Designing a nanobody against a DUF771 domain-containing protein

The site posed a mixed chemical problem. On this DUF771 domain-containing protein from Limosilactobacillus, helices presented positively charged lysine and arginine beside tyrosine and leucine, while loops offered proline, glycine and threonine. A binder had to accommodate charged groups, cover nonpolar surface and satisfy exposed backbone, all while paying for the water it displaced.

Target sequence: MSKVSLSNLEISIPDNLVVIPKTELDRLWNDELVGRMWGITDVAKRLGVSDKWVRNEILYNPRFKLEIENLKLQGVVIKGPGTSPWRFQASKFGPWLDNHIQNFKWS

Starting nanobody (VHH) sequence: EVKLVESGGGLVQPGGSLRLSCAASGSTSDMMESGWYRQTPGKQRDLVADIEFYGITFYGDSVKGRFTISRDNTKNTVYLQMNSLKPEDTAVYYCYGEDDDDKHYWGQGTQVTVSS

Computed backbone of the complex, before any changes:
Amino acid sequence: MSKVSLSNLEISIPDNLVVIPKTELDRLWNDELVGRMWGITDVAKRLGVSDKWVRNEILYNPRFKLEIENLKLQGVVIKGPGTSPWRFQASKFGPWLDNHIQNFKWS
Amino acid sequence: EVKLVESGGGLVQPGGSLRLSCAASGSTSDMMESGWYRQTPGKQRDLVADIEFYGITFYGDSVKGRFTISRDNTKNTVYLQMNSLKPEDTAVYYCYGEDDDDKHYWGQGTQVTVSS
Repeated sequence: MSKVSLSNLEISIPDNLVVIPKTELDRLWNDELVGRMWGITDVAKRLGVSDKWVRNEILYNPRFKLEIENLKLQGVVIKGPGTSPWRFQASKFGPWLDNHIQNFKWS
Repeated sequence: EVKLVESGGGLVQPGGSLRLSCAASGSTSDMMESGWYRQTPGKQRDLVADIEFYGITFYGDSVKGRFTISRDNTKNTVYLQMNSLKPEDTAVYYCYGEDDDDKHYWGQGTQVTVSS
């Protein structure tokens, strides 16, 4: 059991919990995405939607055509020819999703 | 149910041309990817040409400059213009499509034979 003491106050922290600065928590969460490639299902799960929603509302939606094309040029979004699957660089596509949350048509 | 029907295959002399067609019927969705694969006996299918939803094309190295893929959206048809045909282009050519639900469709194949 770890404790944090503030003058006349004492708080007990269970052994299965830790106290860390919020900036360190944010860094650890960001590190989870570095080097990770997502498929459509990973994107859908992150957004709480179906794979078809991701395709229709983001990947093939004309509203985002230029942005998706730019992400392909940057290597953040990858779709090879033929039967090749969609791939996404999580550490860069994740923030893109966050910045566009208000632009998606939610149902 | 989506059905892909190929046509235009046949026998042609070296240096000749053929135009393959692939008509899609029964679809309620547009194809996100369409294209052509070919297969010779005992080998895996090779990607010949592909055209994606916005019209960007891809060609296999062995056919680049000789083959042209195109699409007529009013007829739901994808074409493969094959020029300067060589004996090594002899194969069964399969039309391929992928819809907006990531479902994949294949035609039954059409034989192209290039020989004297």

All structures and binding effects described here were computed with a model, not measured. Each candidate carried one mutation in the nanobody and was compared with the parent sequence, the best design up to that point. Residues are numbered sequentially along each chain, not by an antibody scheme.

1. Glu98→Gln removed a charge in CDR3 that had formed a salt bridge with the target's Lys79. Predicted affinity was essentially unchanged, and the parent sequence stayed. Gln98 only grazed target residues Tyr60, Lys79, Gly82 and Thr83. The bridge seemed dispensable, perhaps because the binder's Glu33 also paired with Lys79.

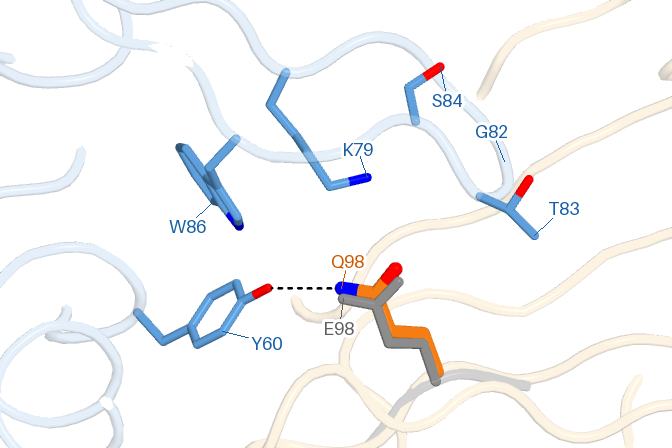
Glu98→Gln near the target's Tyr60, Lys79, Gly82 and Thr83, with the old side chain in gray, the new one in orange and target residues in blue. Dashes in these pictures mark polar contacts in a single prediction; the text counts only contacts that most of the models share.

2. Phe58→Tyr added a hydroxyl to a CDR2 ring that rested on the target's Pro81. The candidate ranked about level with the parent sequence and was not kept. Its pose was too uncertain to support a structural explanation.

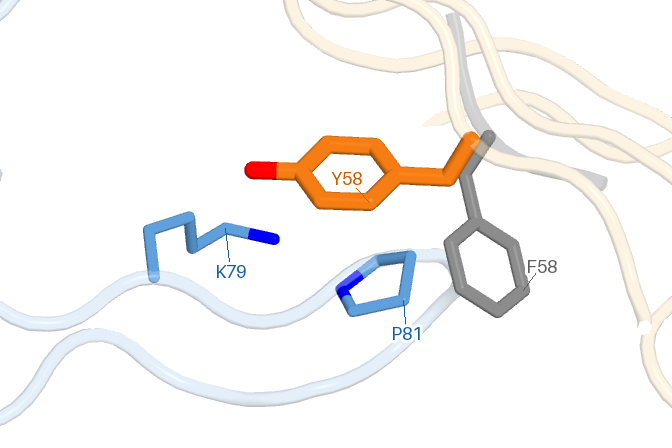
Phe58→Tyr with the target's Lys79 and Pro81.

3. Asp102→Gly deleted a CDR3 side chain that lay against the target's Arg55. The result was a predicted gain, and this candidate became the parent sequence. Gly102 hardly reached Arg55, so direct contact did not explain the benefit. Glycine can adopt backbone angles that other residues find costly, which may have let the loop settle more comfortably.

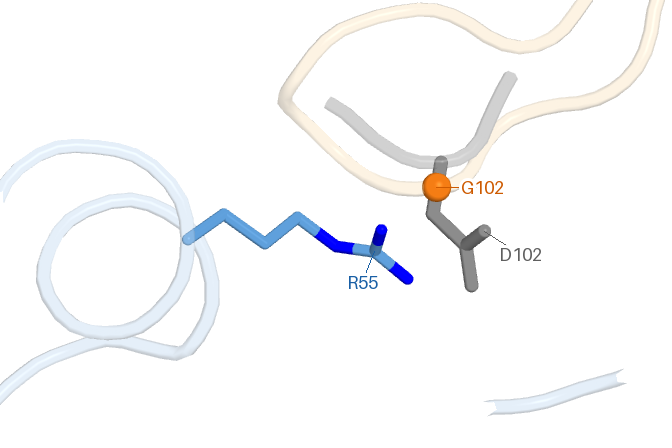
Asp102→Gly beside the target's Arg55.

4. Gly102→Gln put a long, neutral, polar side chain where glycine had only brushed the target's Arg55. Predicted affinity was lower, so glycine stayed. Gln102 leaned against Arg55, and elsewhere the binder gained a salt bridge from Glu98 to Lys79, another from Asp101 to Arg55, and a backbone hydrogen bond from Asp100 to Arg55. These attractive-looking contacts did not account for the result, which suggested a cost in the loop's shape.

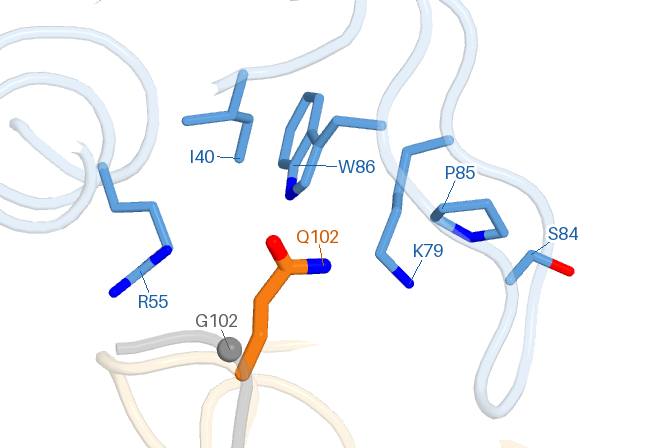
Gly102→Gln with target residues including Ile40, Arg55 and Trp86.

5. Gly102→Tyr placed an aromatic ring at the same position, on the fringe of the target's Arg55. This candidate ranked lower and was dropped. Tyr102 contacted the target's Ile40 and Arg55, while the binder's Glu33 gained a hydrogen bond to target Tyr60 and the binder's Tyr54 settled against that ring. Added contact again failed to help, consistent with a loop that preferred glycine.

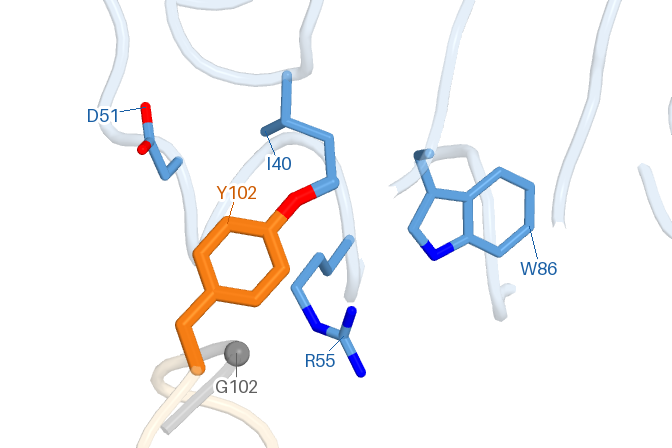
Gly102→Tyr with the target's Ile40, Asp51, Arg55 and Trp86.

6. Phe53→Pro replaced a CDR2 aromatic that, in this parent sequence, made only glancing contact with the target's Tyr60. The mutation was predicted to destabilize the complex and was not retained. Pro53 did sit against Tyr60, but contacts shifted widely: binder residues Glu52, Ile56 and Asp100 engaged the target's Lys72, Glu69 and Asn56, respectively, while the binder's Asp101 left target Lys52. Proline restricts the backbone and lacks an amide hydrogen, so it may have reshaped CDR2 unfavorably.

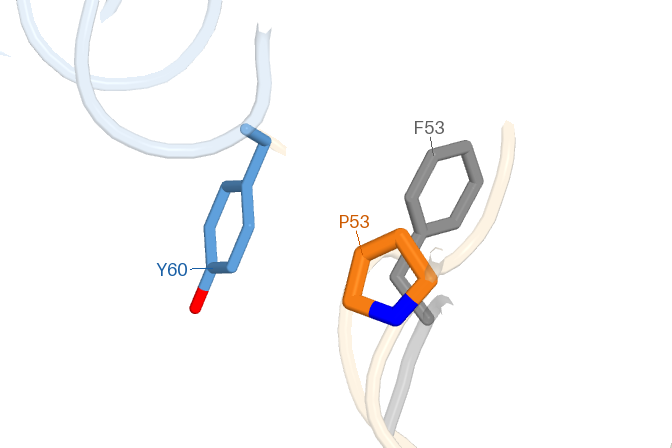
Phe53→Pro beside the target's Tyr60.

7. Thr28→Ile made a CDR1 position more hydrophobic, where threonine had no consistent contact with the target. The ranking barely moved, and the parent sequence stood. Ile28 did not engage the target either, and presumably had no surface to bury itself against.

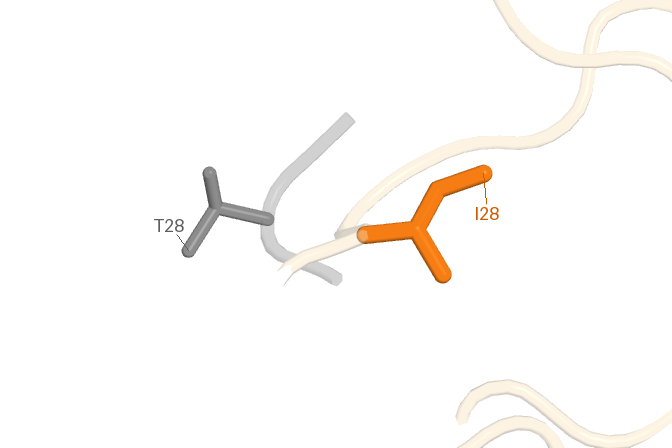
Thr28→Ile, with no target residue close enough to be drawn.

8. Tyr96→Arg exchanged a CDR3 residue that lay against the target's Gly82 and Thr83 and hydrogen-bonded to the Gly82 backbone. Neither a gain nor a loss was predicted, so tyrosine remained. Arg96 preserved both interactions with Gly82, though not the contact with Thr83. Other contacts were traded: for example, the binder's Tyr37 lost a hydrogen bond to Thr83, while its Glu33 gained one to the Gly82 backbone. As a long hydrogen-bond donor, arginine could plausibly do part of tyrosine's job.

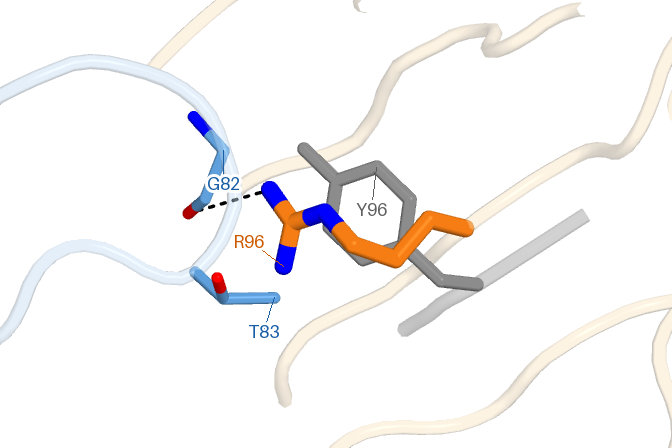
Tyr96→Arg with the target's Gly82 and Thr83.

9. Asp99→Glu lengthened an acidic CDR3 side chain that had no persistent target contact. Predicted affinity was higher, and the mutation joined Gly102 in the parent sequence. Glu99 also stayed clear of the target, but its neighbor Asp100 now touched and hydrogen-bonded to the target's Asn56, while the binder's Asp101 lost contact with target Lys52. The effect was probably indirect, with the loop presenting Asp100 differently to the target helix.

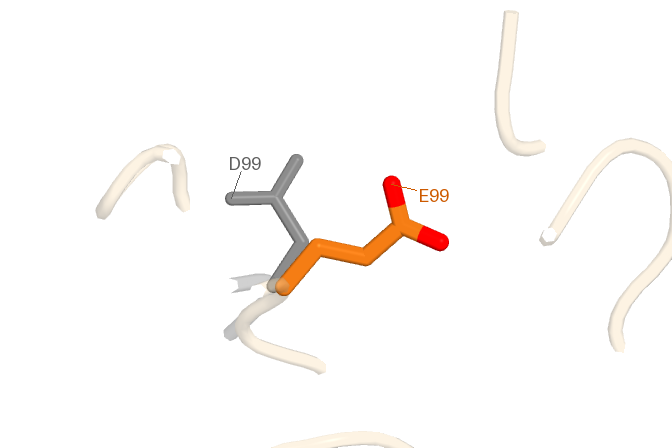
Asp99→Glu, with no target residue near enough to be shown.

10. Tyr96→Glu put an acid in place of the ring that covered the target's Gly82 and Thr83 and bonded to the Gly82 backbone. A predicted loss followed, and the candidate was set aside. Glu96 touched only Thr83. The binder's Glu33 gave up its salt bridge with target Lys79 and lay against Gly82, and the binder's Tyr37 lost a hydrogen bond to Thr83. Since arginine had been tolerated, the trouble was likely less the missing ring than a short, negative side chain on an already acidic binding face.

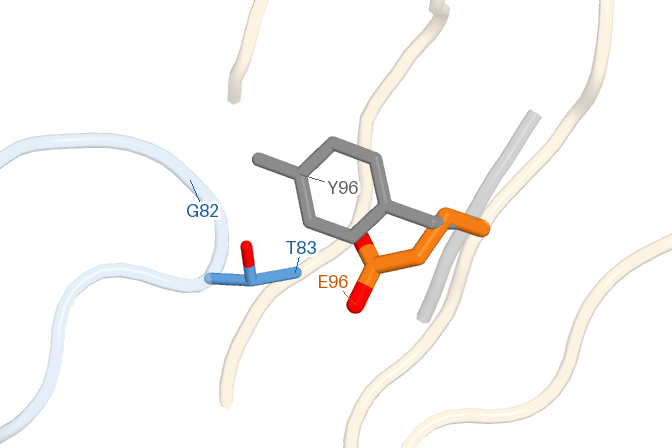
Tyr96→Glu with the target's Gly82 and Thr83.

11. His104→Ile swapped a CDR3 imidazole that rested against the target's Thr83 for a branched hydrocarbon. The candidate ranked alongside the parent sequence, which was retained. Ile104 kept the contact, although the binder's Tyr37 no longer nestled against Thr83 and its Tyr96 lost the hydrogen bond to target Gly82. Simple surface contact appeared to suffice at this position.

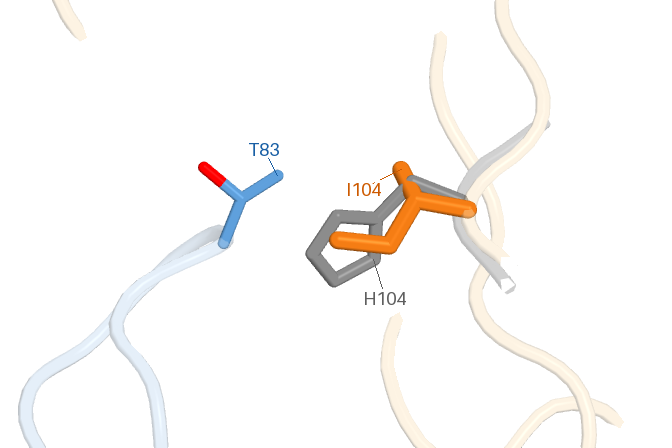
His104→Ile beside the target's Thr83.

12. Glu33→Ile removed a CDR1 carboxylate that lay along the target's Lys79 and formed a salt bridge with it. The candidate ranked far lower and was discarded. No reliable pose emerged, so its contacts could not be read. A reasonable inference was that Lys79 needed a charged partner here, which isoleucine could not supply.

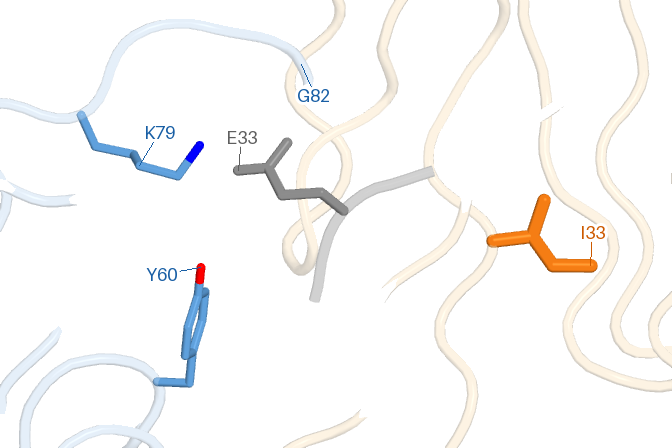
Ile33 of the Glu33→Ile variant, laid onto the parent sequence's pose, with the target's Tyr60, Lys79 and Gly82.

13. Phe58→Tyr was tested again in the updated parent sequence, where phenylalanine still covered the target's Pro81. Predicted affinity held steady, and Phe58 stayed. This time the pose was interpretable, with Tyr58 resting on Pro81. Aromatic faces pair well with proline rings, and the hydroxyl apparently neither added to nor spoiled that fit.

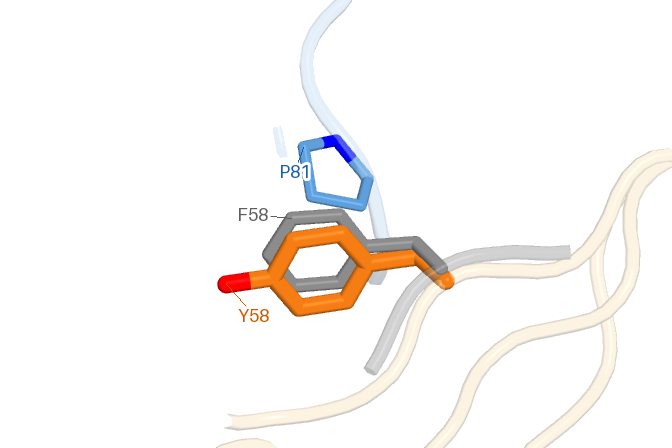
Phe58→Tyr beside the target's Pro81.

14. Glu33→Asn substituted a shorter, neutral amide for the acid paired with the target's Lys79. It was predicted to destabilize the complex, so Glu33 was kept. Asn33 hydrogen-bonded to the target's Tyr60 and no longer engaged Lys79, while the binder's Tyr96 lost its bond to the target's Gly82 backbone. Taken with the isoleucine result, this suggested that polarity helped but could not replace glutamate's charge and reach.

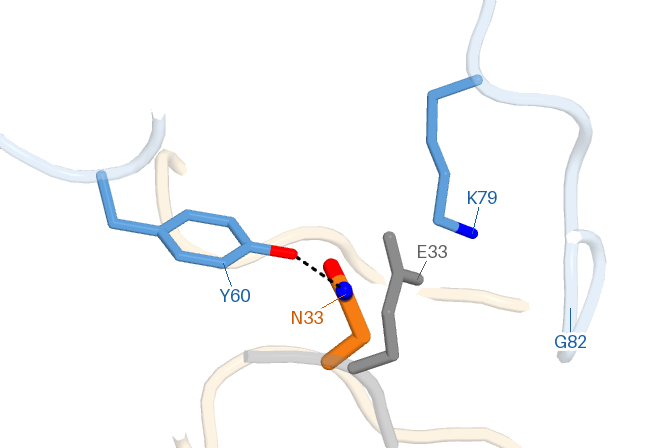
Glu33→Asn with the target's Tyr60, Lys79 and Gly82.

15. Gly102→Ser added a small polar side chain where glycine had scarcely met the target's Arg55. The candidate ranked lower, leaving the parent sequence in place. Ser102 just skimmed the target's Asp51, and the interface rearranged. The binder's Asp30 formed salt bridges with target Lys52 and Arg55, and its Met32 met Arg55, while the binder's Glu98 lost its bridge to Arg55 and its Glu33 and Asp50 lost packing with Lys79 and Gly82, respectively. Glycine had now outranked aspartate, glutamine, tyrosine and serine, pointing to backbone freedom more than to charge or bulk alone.

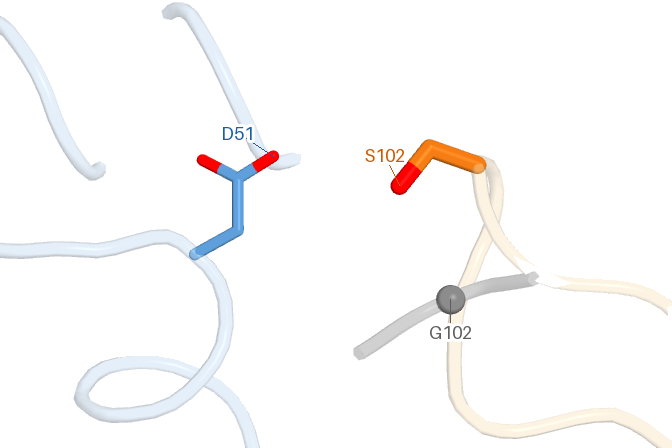
Gly102→Ser near the target's Asp51, with the old binder laid onto the new pose.

16. Phe58→Asp replaced the ring over the target's Pro81 with a small carboxylate. Predicted affinity fell, and the mutation was not carried forward. Asp58 still touched Pro81, but the binder's Glu33 lost packing against target Lys79, and both its Leu47 and its Tyr96 lost interactions with target Gly82. Unlike phenylalanine or tyrosine, aspartate offered proline little nonpolar surface, which may have loosened the hold on the whole loop.

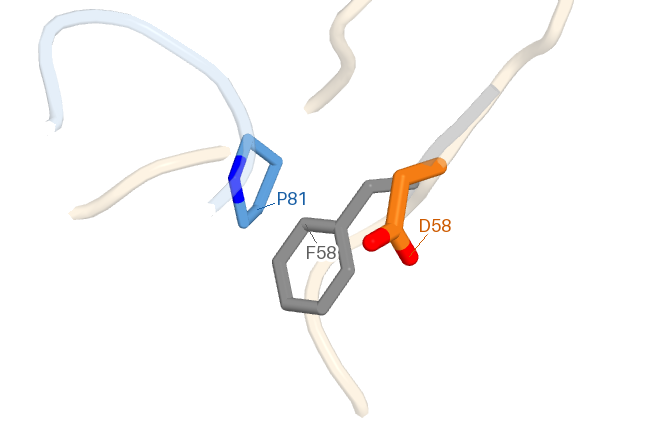
Phe58→Asp beside the target's Pro81.

17. Tyr54→Phe removed the hydroxyl from a CDR2 residue that hydrogen-bonded to the backbone of the target's Tyr60 and lay against its Lys65. The mutation was predicted to stabilize the complex and was kept. Phe54 lost the hydrogen bond but spread across target residues Tyr60, Asn61, Pro62 and Lys65. The binder's Glu33 gained a hydrogen bond to Tyr60, while its Tyr96 lost the one to Gly82. Without a hydroxyl to satisfy, the ring could probably seat more fully on this patch.

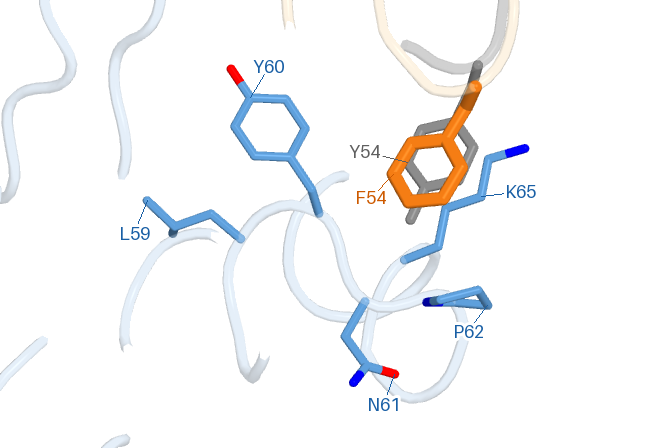
Tyr54→Phe with the target's Leu59, Tyr60, Asn61, Pro62 and Lys65.

The best design overall combined Tyr54→Phe + Asp99→Glu + Asp102→Gly. It ranked far higher than the starting nanobody, although its predicted interface was only moderately confident.

Final sequence: EVKLVESGGGLVQPGGSLRLSCAASGSTSDMMESGWYRQTPGKQRDLVADIEFFGITFYGDSVKGRFTISRDNTKNTVYLQMNSLKPEDTAVYYCYGEEDDGKHYWGQGTQVTVSS

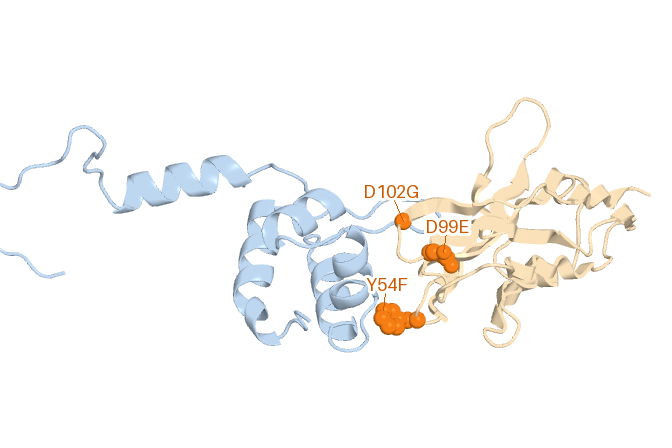
The final complex, with the target in pale blue, the binder in pale orange and side chains that differ from the start as orange spheres.

The predictions favored a binder anchored by Glu33, which paired with the target's Lys79 and hydrogen-bonded to its Tyr60. Around the target's Tyr60 and Pro62, they favored nonpolar cover from the binder's Met32, Phe53 and especially Phe54. The target loop from Pro81 to Thr83 was held by an aromatic at binder position 58, by Tyr96 and His104 (where arginine and isoleucine, respectively, were tolerated), and by the untested Tyr37, Leu47, Asp50 and Trp106. In CDR3, Gly102 and Glu99 were preferred, probably for shaping a loop in which Glu98 met the target's Arg55 and Asp100 met its Lys52 and Asn56. The changes to avoid, by these predictions, were removing the charge at binder position 33, placing an acid at 58 or 96, introducing proline at 53, and giving position 102 a side chain, even one that added contacts.